Engineer: The target is thiosulfate sulfurtransferase like domain containing 1, from placental mammals: MLRWQRGWAGAAFLPVARRTMAGAPTVSHPELRSLLAAGRARLFDVRSREEAAAGTIPGALNIPVSELESALQMEPAAFQALYSAEKPKLEDENLVFFCQMGKRGFQATQLARGLGYTGARNYAGAYREWLEKEGQR

The starting binder is a nanobody, numbered sequentially: QVQLVESGGGLVQPRGSLRLSCAASGFISSLLLVSWYRQAPGKEREMVSTINISDGITNYSDSVKGRFTISRDNAKNTVYLHMNSLKPEDTAVYYCNAFTRRGNPWGQGTQVTVSS

Predicted starting complex, target first:
């Protein structure tokens, strides 16, 4: 097990990691709105608790990126107790991650995909874009 | 950093009761969730119960629902597992686990033995 990863060691796995990071799927603002209106997406705000408390995208579940790996590996009942929401299943589609400016959302998407959540997508426009497009009143 | 110390394990007769304690110390403000796990000989560790520190929401495994109660005393930074109607199948090492902003520490465990 450890030898397999170490035996392929270093340089060989760097190219694989780069390919997965470069290929992280995204969702645009119009597509996100369409998915949310159809009930086809679950939205995750990976900013800090303080940031999310100051405002978030309606319906988003806040899981700071710093705890996301541990959260996605929790027992479902513990996840429910902590986040008041059902833990996503590995086969779920359109698990959309976002942050303030895009960087943490990209990191979260890659992390979730590495854990087997192949339906994970990055809302790269992030909360800044959401506020711009929704808050024009 | 959070440290956890369990206590209250021991030998108990079937249908008896026992209270386990999980005392938390250190960087307690980072504490989000406390859970009890157990591991019987030759078995995988399994979750028993969990409590959200901020709002007190609890959850239980099906094997202990109605018999075990998790609670907290915020003044003492302690989480309790009240075990009633104990059965031989409840025999295990019981571990406390915390989910925090900075990691997921474990206690060292306390043995519960329900005599046949």
């Amino acid at each position: 097990m450890l030898r397999w990863q170490r035996g392929w060691a270093g340089a060989a796995f760097l190219p694989v990691a780069r390919r997965t990071m470069a290929g992280a799927p995204t969702v645009s603002h119009p597509e996100l709105r369409s998915l949310l209106a159809a009930g086809r997406a679950r939205l995750f705000d990976v900013r800090s608790r303080e940031e999310a408390a100051a405002g978030t995208i309606p319906g988003a579940l806040n899981i700071p990126v710093s705890e996301l790996e541990s959260a996605l590996q929790m027992e479902p009942a513990a996840f429910q107790a902590l986040y008041s929401a059902e833990k996503p299943k590995l086969e779920d589609e359109n698990l959309v991650f976002f942050c303030q400016m895009g960087k943490r959302g990209f990191q979260a998407t890659q992390l979730a995909r590495g854990l087997g959540y192949t339906g994970a997508r990055n809302y790269a426009g992030a909360y800044r874009e959401w506020l711009e497009k929704e808050g024009q009143r | 950093q959070v440290q956890l110390v369990e206590s209250g394990g021991g030998l108990v007769q079937p249908r008896g009761s026992l209270r386990l304690s999980c005392a938390a110390s250190g960087f307690i403000s980072s504490l989000l969730l406390v859970s009890w796990y157990r591991q019987a000989p030759g078995k995988e560790r399994e979750m028993v119960s969990t409590i959200n520190i901020s709002d007190g929401i609890t959850n239980y495994s099906d094997s202990v629902k109605g018999r075990f109660t998790i609670s907290r005393d915020n003044a003492k930074n302690t989480v309790y597992l009240h075990m009633n109607s104990l059965k031989p199948e409840d025999t295990a090492v019981y571990y406390c686990n915390a989910f925090t902003r900075r990691g997921n520490p474990w206690g060292q465990g306390t043995q519960v033995t329900v005599s046949s």

Where does it sit?

Analyst: Mainly on a stretch of helix and loop between target S66 and S84. Binder F99, in CDR3, packs against target E67, S70, A71, M74 and L82. Binder L33, in CDR1, covers target A81 and L82, while N52, in CDR2, hydrogen-bonds to their backbone. Every structure and binding outcome here is computed, not measured.

Engineer: Does the binder tolerate L33Y, F99L and N104Q together without losing affinity?

Analyst: No, predicted affinity falls sharply, and no reliable pose emerges. CDR3 residue N104 only grazes target S70, but L33 and F99 both pack on target L82. Enlarging one while shrinking the other may spoil that fit.

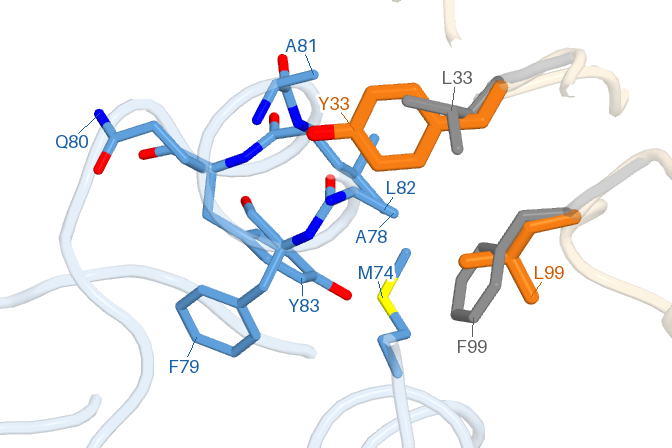
Binder F99L and L33Y overlaid on the earlier pose near target M74, A81 and L82, with old side chains gray, new ones orange and target residues blue. Throughout, dashed lines are the polar contacts of just the one model drawn; some don't hold up in repeat predictions, and the text doesn't count them.

Engineer: How would binding shift with I57H, in CDR2?

Analyst: It is predicted to strengthen. Isoleucine merely brushes target A81 and S84, whereas histidine packs on A81 and hydrogen-bonds to Q80, so a polar ring seems to suit this edge. Binder T50 also gains packing on target A78, though N52 loses its bond to target L82. This becomes the working design.

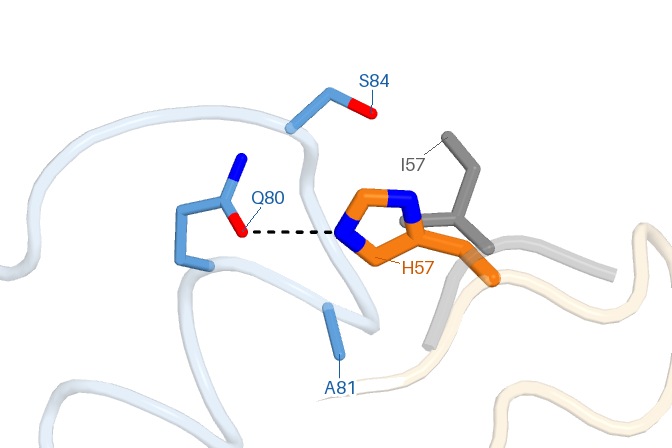
Binder I57H beside target Q80, A81 and S84.

Engineer: How do you rate F99V?

Analyst: Harmful, most likely. The smaller valine keeps target M74 and L82 but gives up E67, S70 and A71. The pose shifts: binder T100 and N104 gain hydrogen bonds to target S70, while M47, T50 and N52 lose contacts. The gains apparently fall short, so F99 stays.

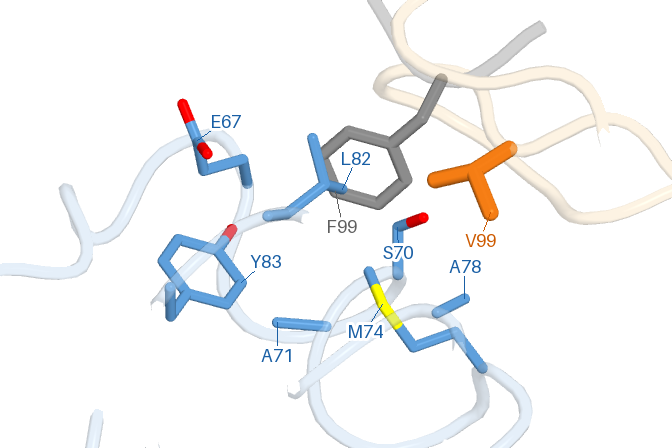
Binder F99V among target E67, S70, A71, M74 and L82.

Engineer: Do L32E, F99L and R101W make the binder stickier?

Analyst: No, far less sticky in the prediction, with no dependable pose. Binder L32 and R101 both lie by target R49, so adding an acid and removing a like charge looks reasonable. But the variant also introduces a bulky tryptophan and removes the ring at 99, and the blame cannot be divided.

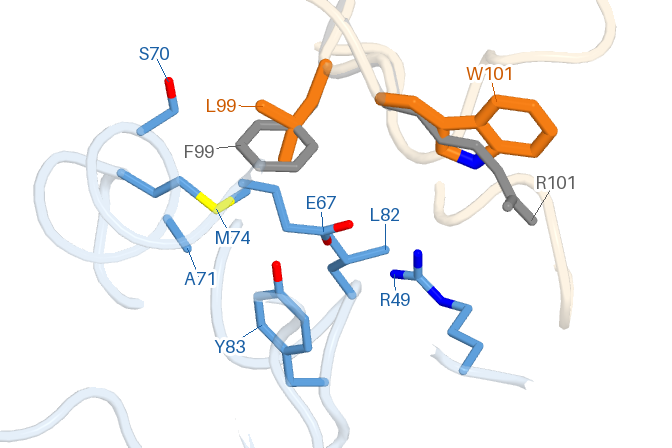
Binder F99L and R101W overlaid on the earlier pose near target R49, E67 and M74.

Engineer: Should N52R, T100V and R101P go into affinity maturation?

Analyst: Yes, they are predicted to boost binding. The longer R52 hydrogen-bonds to the backbone of target L82 as well as A81, packs on L82 and bonds to S84. In CDR3, P101 replaces a possible repulsion from target R49 with packing on E67, and V100 just grazes target S70. The pose shifts, bringing binder L32 onto target L82 and taking H57 off A81. No single mutation can take the credit, and all three join the working design.

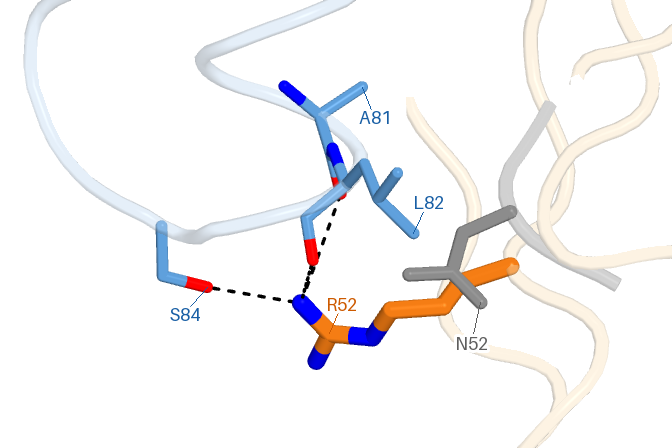
Binder N52R beside target A81, L82 and S84.

Engineer: Are R102G, G103A and N104L, all in CDR3, tolerated?

Analyst: No, the model expects affinity to drop. Binder G102 gains a backbone hydrogen bond to target S70, A103 keeps one, and L104 adds packing on target Q73 and M74. Those contacts don't explain the loss, and the variant is set aside.

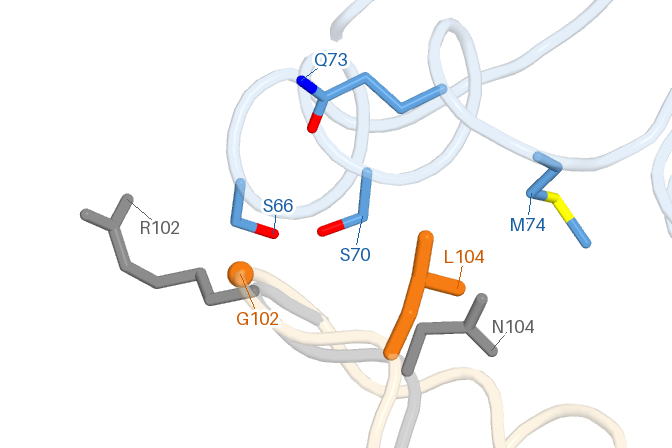
Binder R102G and N104L near target S66, S70, Q73 and M74.

Engineer: How would binding shift with N104L alone?

Analyst: It is expected to weaken. The asparagine has no steady contact, while leucine packs on target Q73 and binder F99 regains target E67. Again, added contact brings no benefit, for no evident reason. The working design keeps N104.

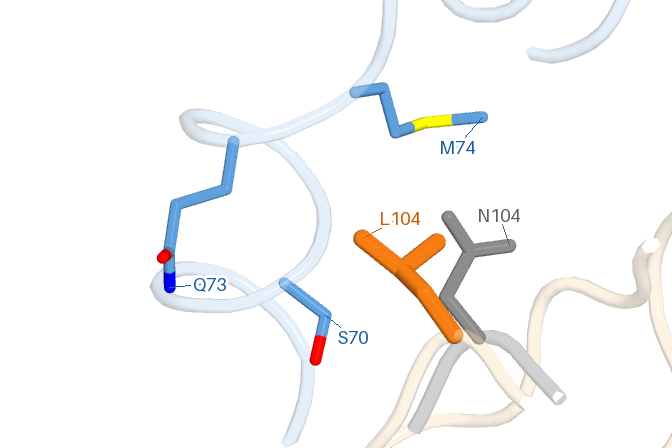
Binder N104L near target S70, Q73 and M74.

Engineer: What is your rating of L33G, R52Y and F99I?

Analyst: Very harmful, most likely, as the model finds no convincing placement. Glycine removes the side chain covering target A78, A81 and L82, tyrosine cannot copy arginine's hydrogen bonds, and isoleucine replaces the ring on target M74. Disturbing so much of the interface together is plausibly too costly.

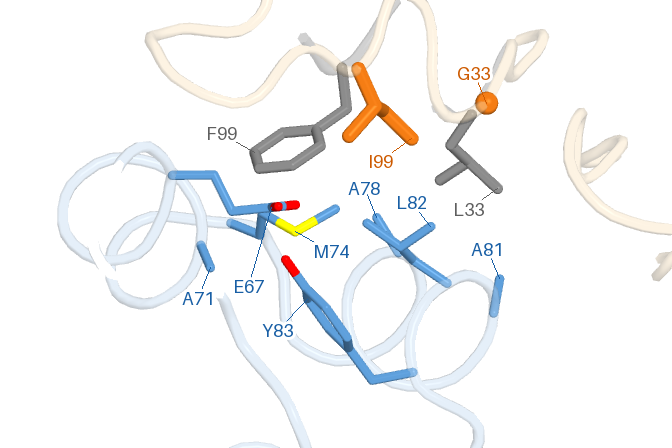
Binder F99I and L33G overlaid on the earlier pose near target M74, A78, A81 and L82.

Engineer: Is the binder stickier with L32Q, R52K and N59W?

Analyst: No, it is predicted to be much less sticky. Q32 trades packing on target L82 for hydrogen bonds to R49 and E67, and W59, in CDR2, packs on target A77. K52 keeps the charge and the L82 contacts but loses the bonds to target A81 and S84. Binder T50 and P101 lose packing too. The new contacts apparently cannot replace the old.

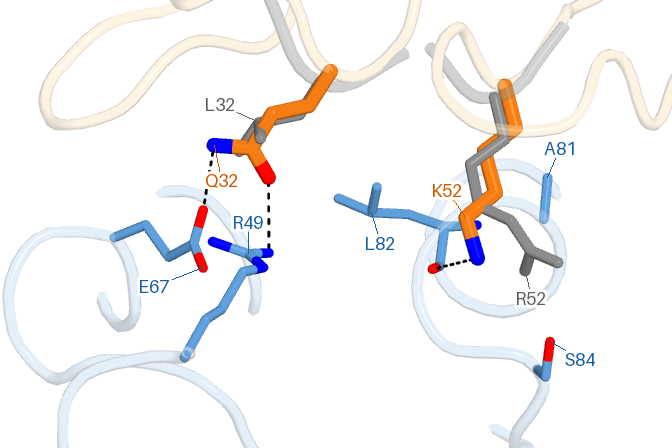
Binder R52K and L32Q near target R49, E67, A81, L82 and S84.

Engineer: Do L33I, R52N and P101R belong in the maturation round?

Analyst: No, they seem to undermine modelled binding severely, leaving no trustworthy pose. Two mutations restore starting residues, giving up R52's wider bonding and P101's packing on target E67. Earlier designs dock with those residues, so isoleucine's branching may also fit poorly against target A78, A81 and L82, though it isn't tested alone.

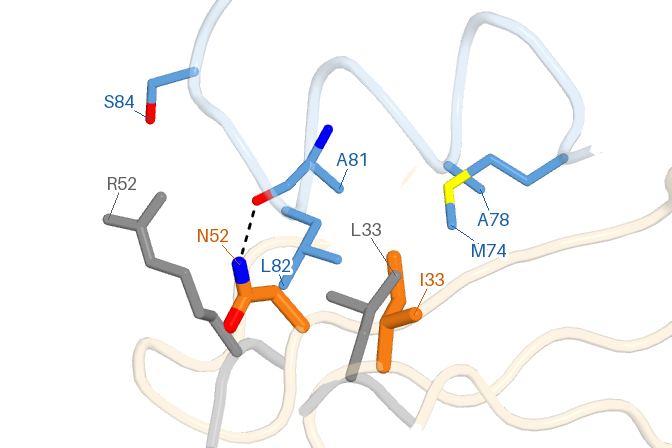
Binder L33I and R52N near target A78, A81, L82 and S84.

Engineer: Can the binder take R52F, F99L and P101T without losing affinity?

Analyst: No, the predicted loss is large, and the pose is unresolved. Phenylalanine's side chain cannot hydrogen-bond to target A81, L82 or S84, and the other mutations alter the packing on target M74 and E67. Any of these could contribute. The working design stands.

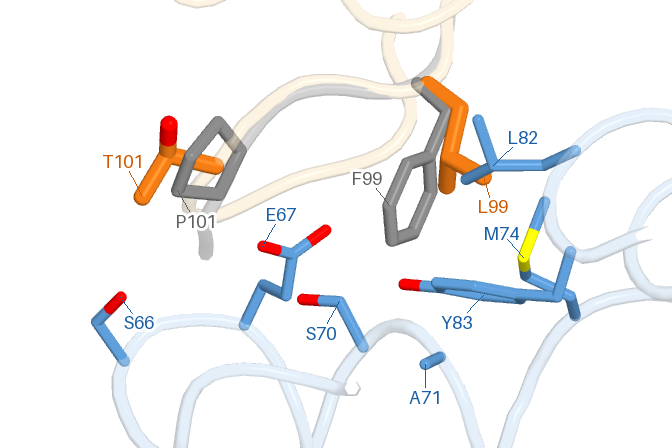
Binder F99L and P101T overlaid on the earlier pose near target E67, S70, M74 and L82.

Engineer: What happens to binding with S29D, F99V and N104L?

Analyst: It strengthens in the prediction, and this becomes the working design. V99 retains only target M74, but L104 now packs on S70, Q73 and M74. Binder V100 gains a backbone hydrogen bond to target S70, and L32 reaches target E67. F99V and N104L each hurt alone, F99V in an earlier background, so perhaps the smaller residue lets the loop settle with leucine sharing M74. D29, in CDR1, makes no steady contact, but a contribution can't be excluded.

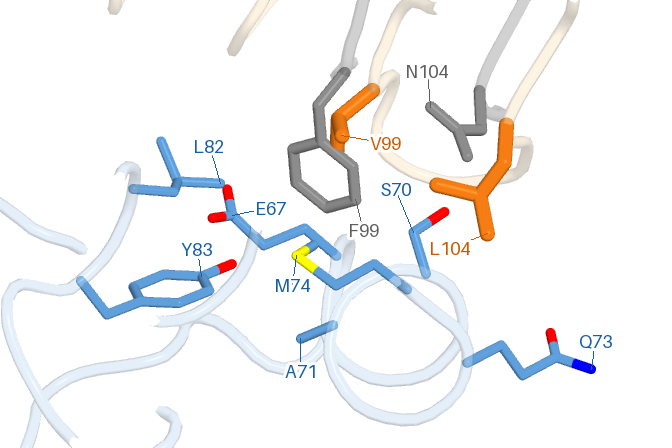
Binder F99V and N104L near target S70, Q73, M74 and L82.

Engineer: How would you rate I28V, R102G and G103A?

Analyst: Neutral, most likely, so they aren't kept. Binder position 28, in CDR1, has no steady contact either way. G102 swaps a salt bridge with target E69 for a backbone bond to S70, A103 retains its S70 bond, and binder P101 loses its contacts. The changes may roughly cancel.

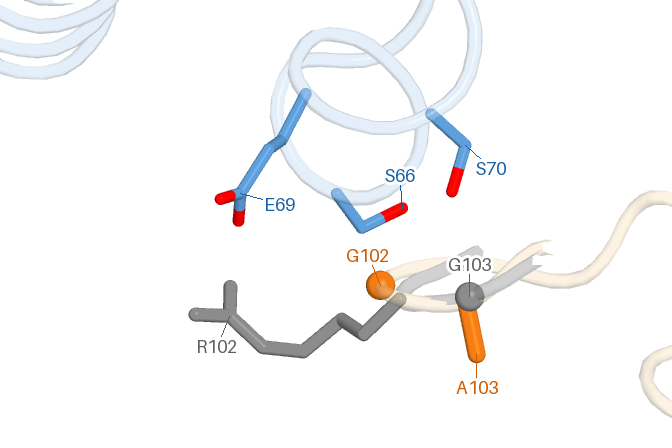
Binder R102G and G103A near target S66, E69 and S70.

Engineer: Do I28V, L31I and G103A add stickiness?

Analyst: No, predicted binding is about equal. Neither CDR1 position engages the target steadily. Binder 103 bonds to target S70 through its backbone, which alanine can also do, and R102 adds a similar bond. The working design is unchanged.

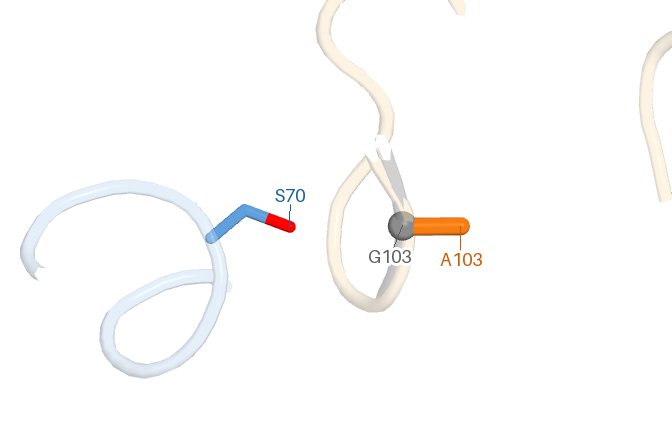
Binder G103A beside target S70.

Engineer: Should R102G alone go into maturation?

Analyst: It's optional, since modelled binding seems unaffected. The salt bridge to target E69 disappears, and glycine only skims S70. That bridge apparently adds little, as is common for charge pairs exposed to water. R102 stays.

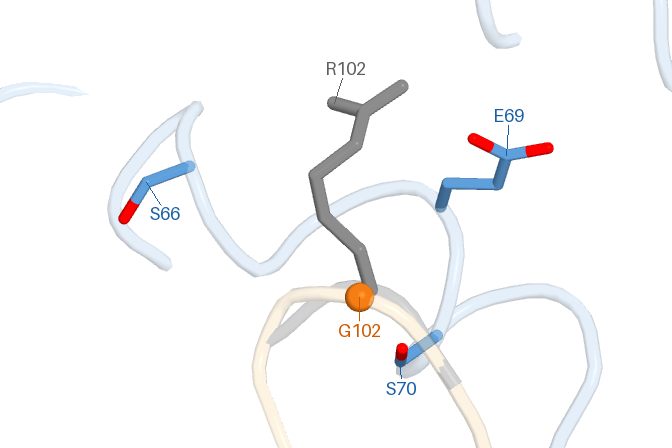
Binder R102G near target S66, E69 and S70.

Engineer: Are V99F, V100T and P101G tolerated?

Analyst: No, affinity is expected to fall. F99 recovers its broad packing from target E67 to L82, but T100 loses the backbone bond to target S70, and G101 makes only glancing contact. Binder L32 and M47 also lose packing. Replacing proline with flexible glycine may loosen the loop, though the mutations aren't separated.

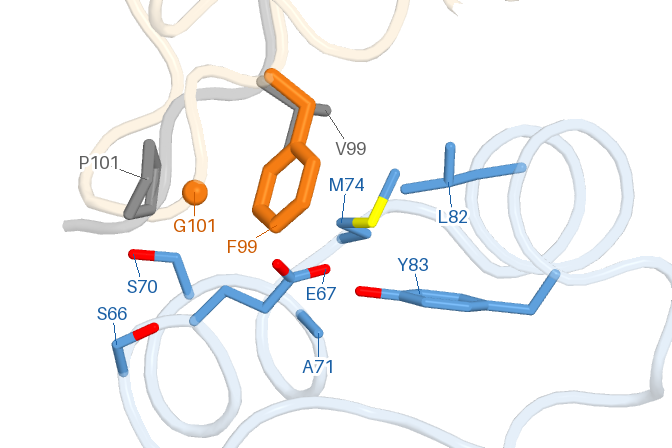
Binder V99F and P101G near target E67, S70, M74 and L82.

Engineer: Which design comes out best overall?

Analyst: The one carrying S29D, N52R, I57H, F99V, T100V, R101P and N104L, with a confidently modelled interface and far better predicted binding than the start: QVQLVESGGGLVQPRGSLRLSCAASGFIDSLLLVSWYRQAPGKEREMVSTIRISDGHTNYSDSVKGRFTISRDNAKNTVYLHMNSLKPEDTAVYYCNAVVPRGLPWGQGTQVTVSS

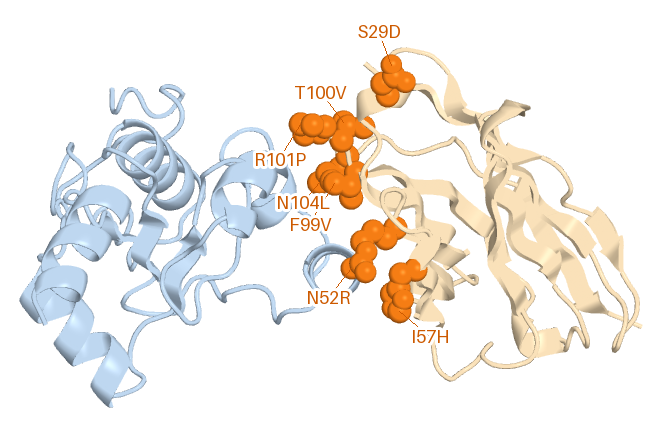
The whole final complex, with the target pale blue, the binder pale orange and side chains that differ from the start as orange spheres.

Engineer: What does this target want from a binder?

Analyst: The predictions favor nonpolar cover over target M74, A78, A81 and L82, flanked by hydrogen bonds. Binder L32, L33 and T50 supply packing around A81 and L82, and R52 bonds to the backbone of both. In the binder's framework, M47 packs on target A77 and A78, while Y37 and R45 meet E75, the latter through a salt bridge.

In CDR3, they favor small V99 together with L104 on target M74, P101 against E67, and a loop presenting the backbone of 100, 101 and 103 to target S70. The side chain at 102 seems dispensable, and conservative changes at 28, 31 and 103 appear neutral.

They argue against replacing L33 or R52, or putting leucine or isoleucine at 99, although all that evidence comes from combined mutations. They also disfavor introducing V99 or L104 alone, and extra contact does not always raise predicted affinity.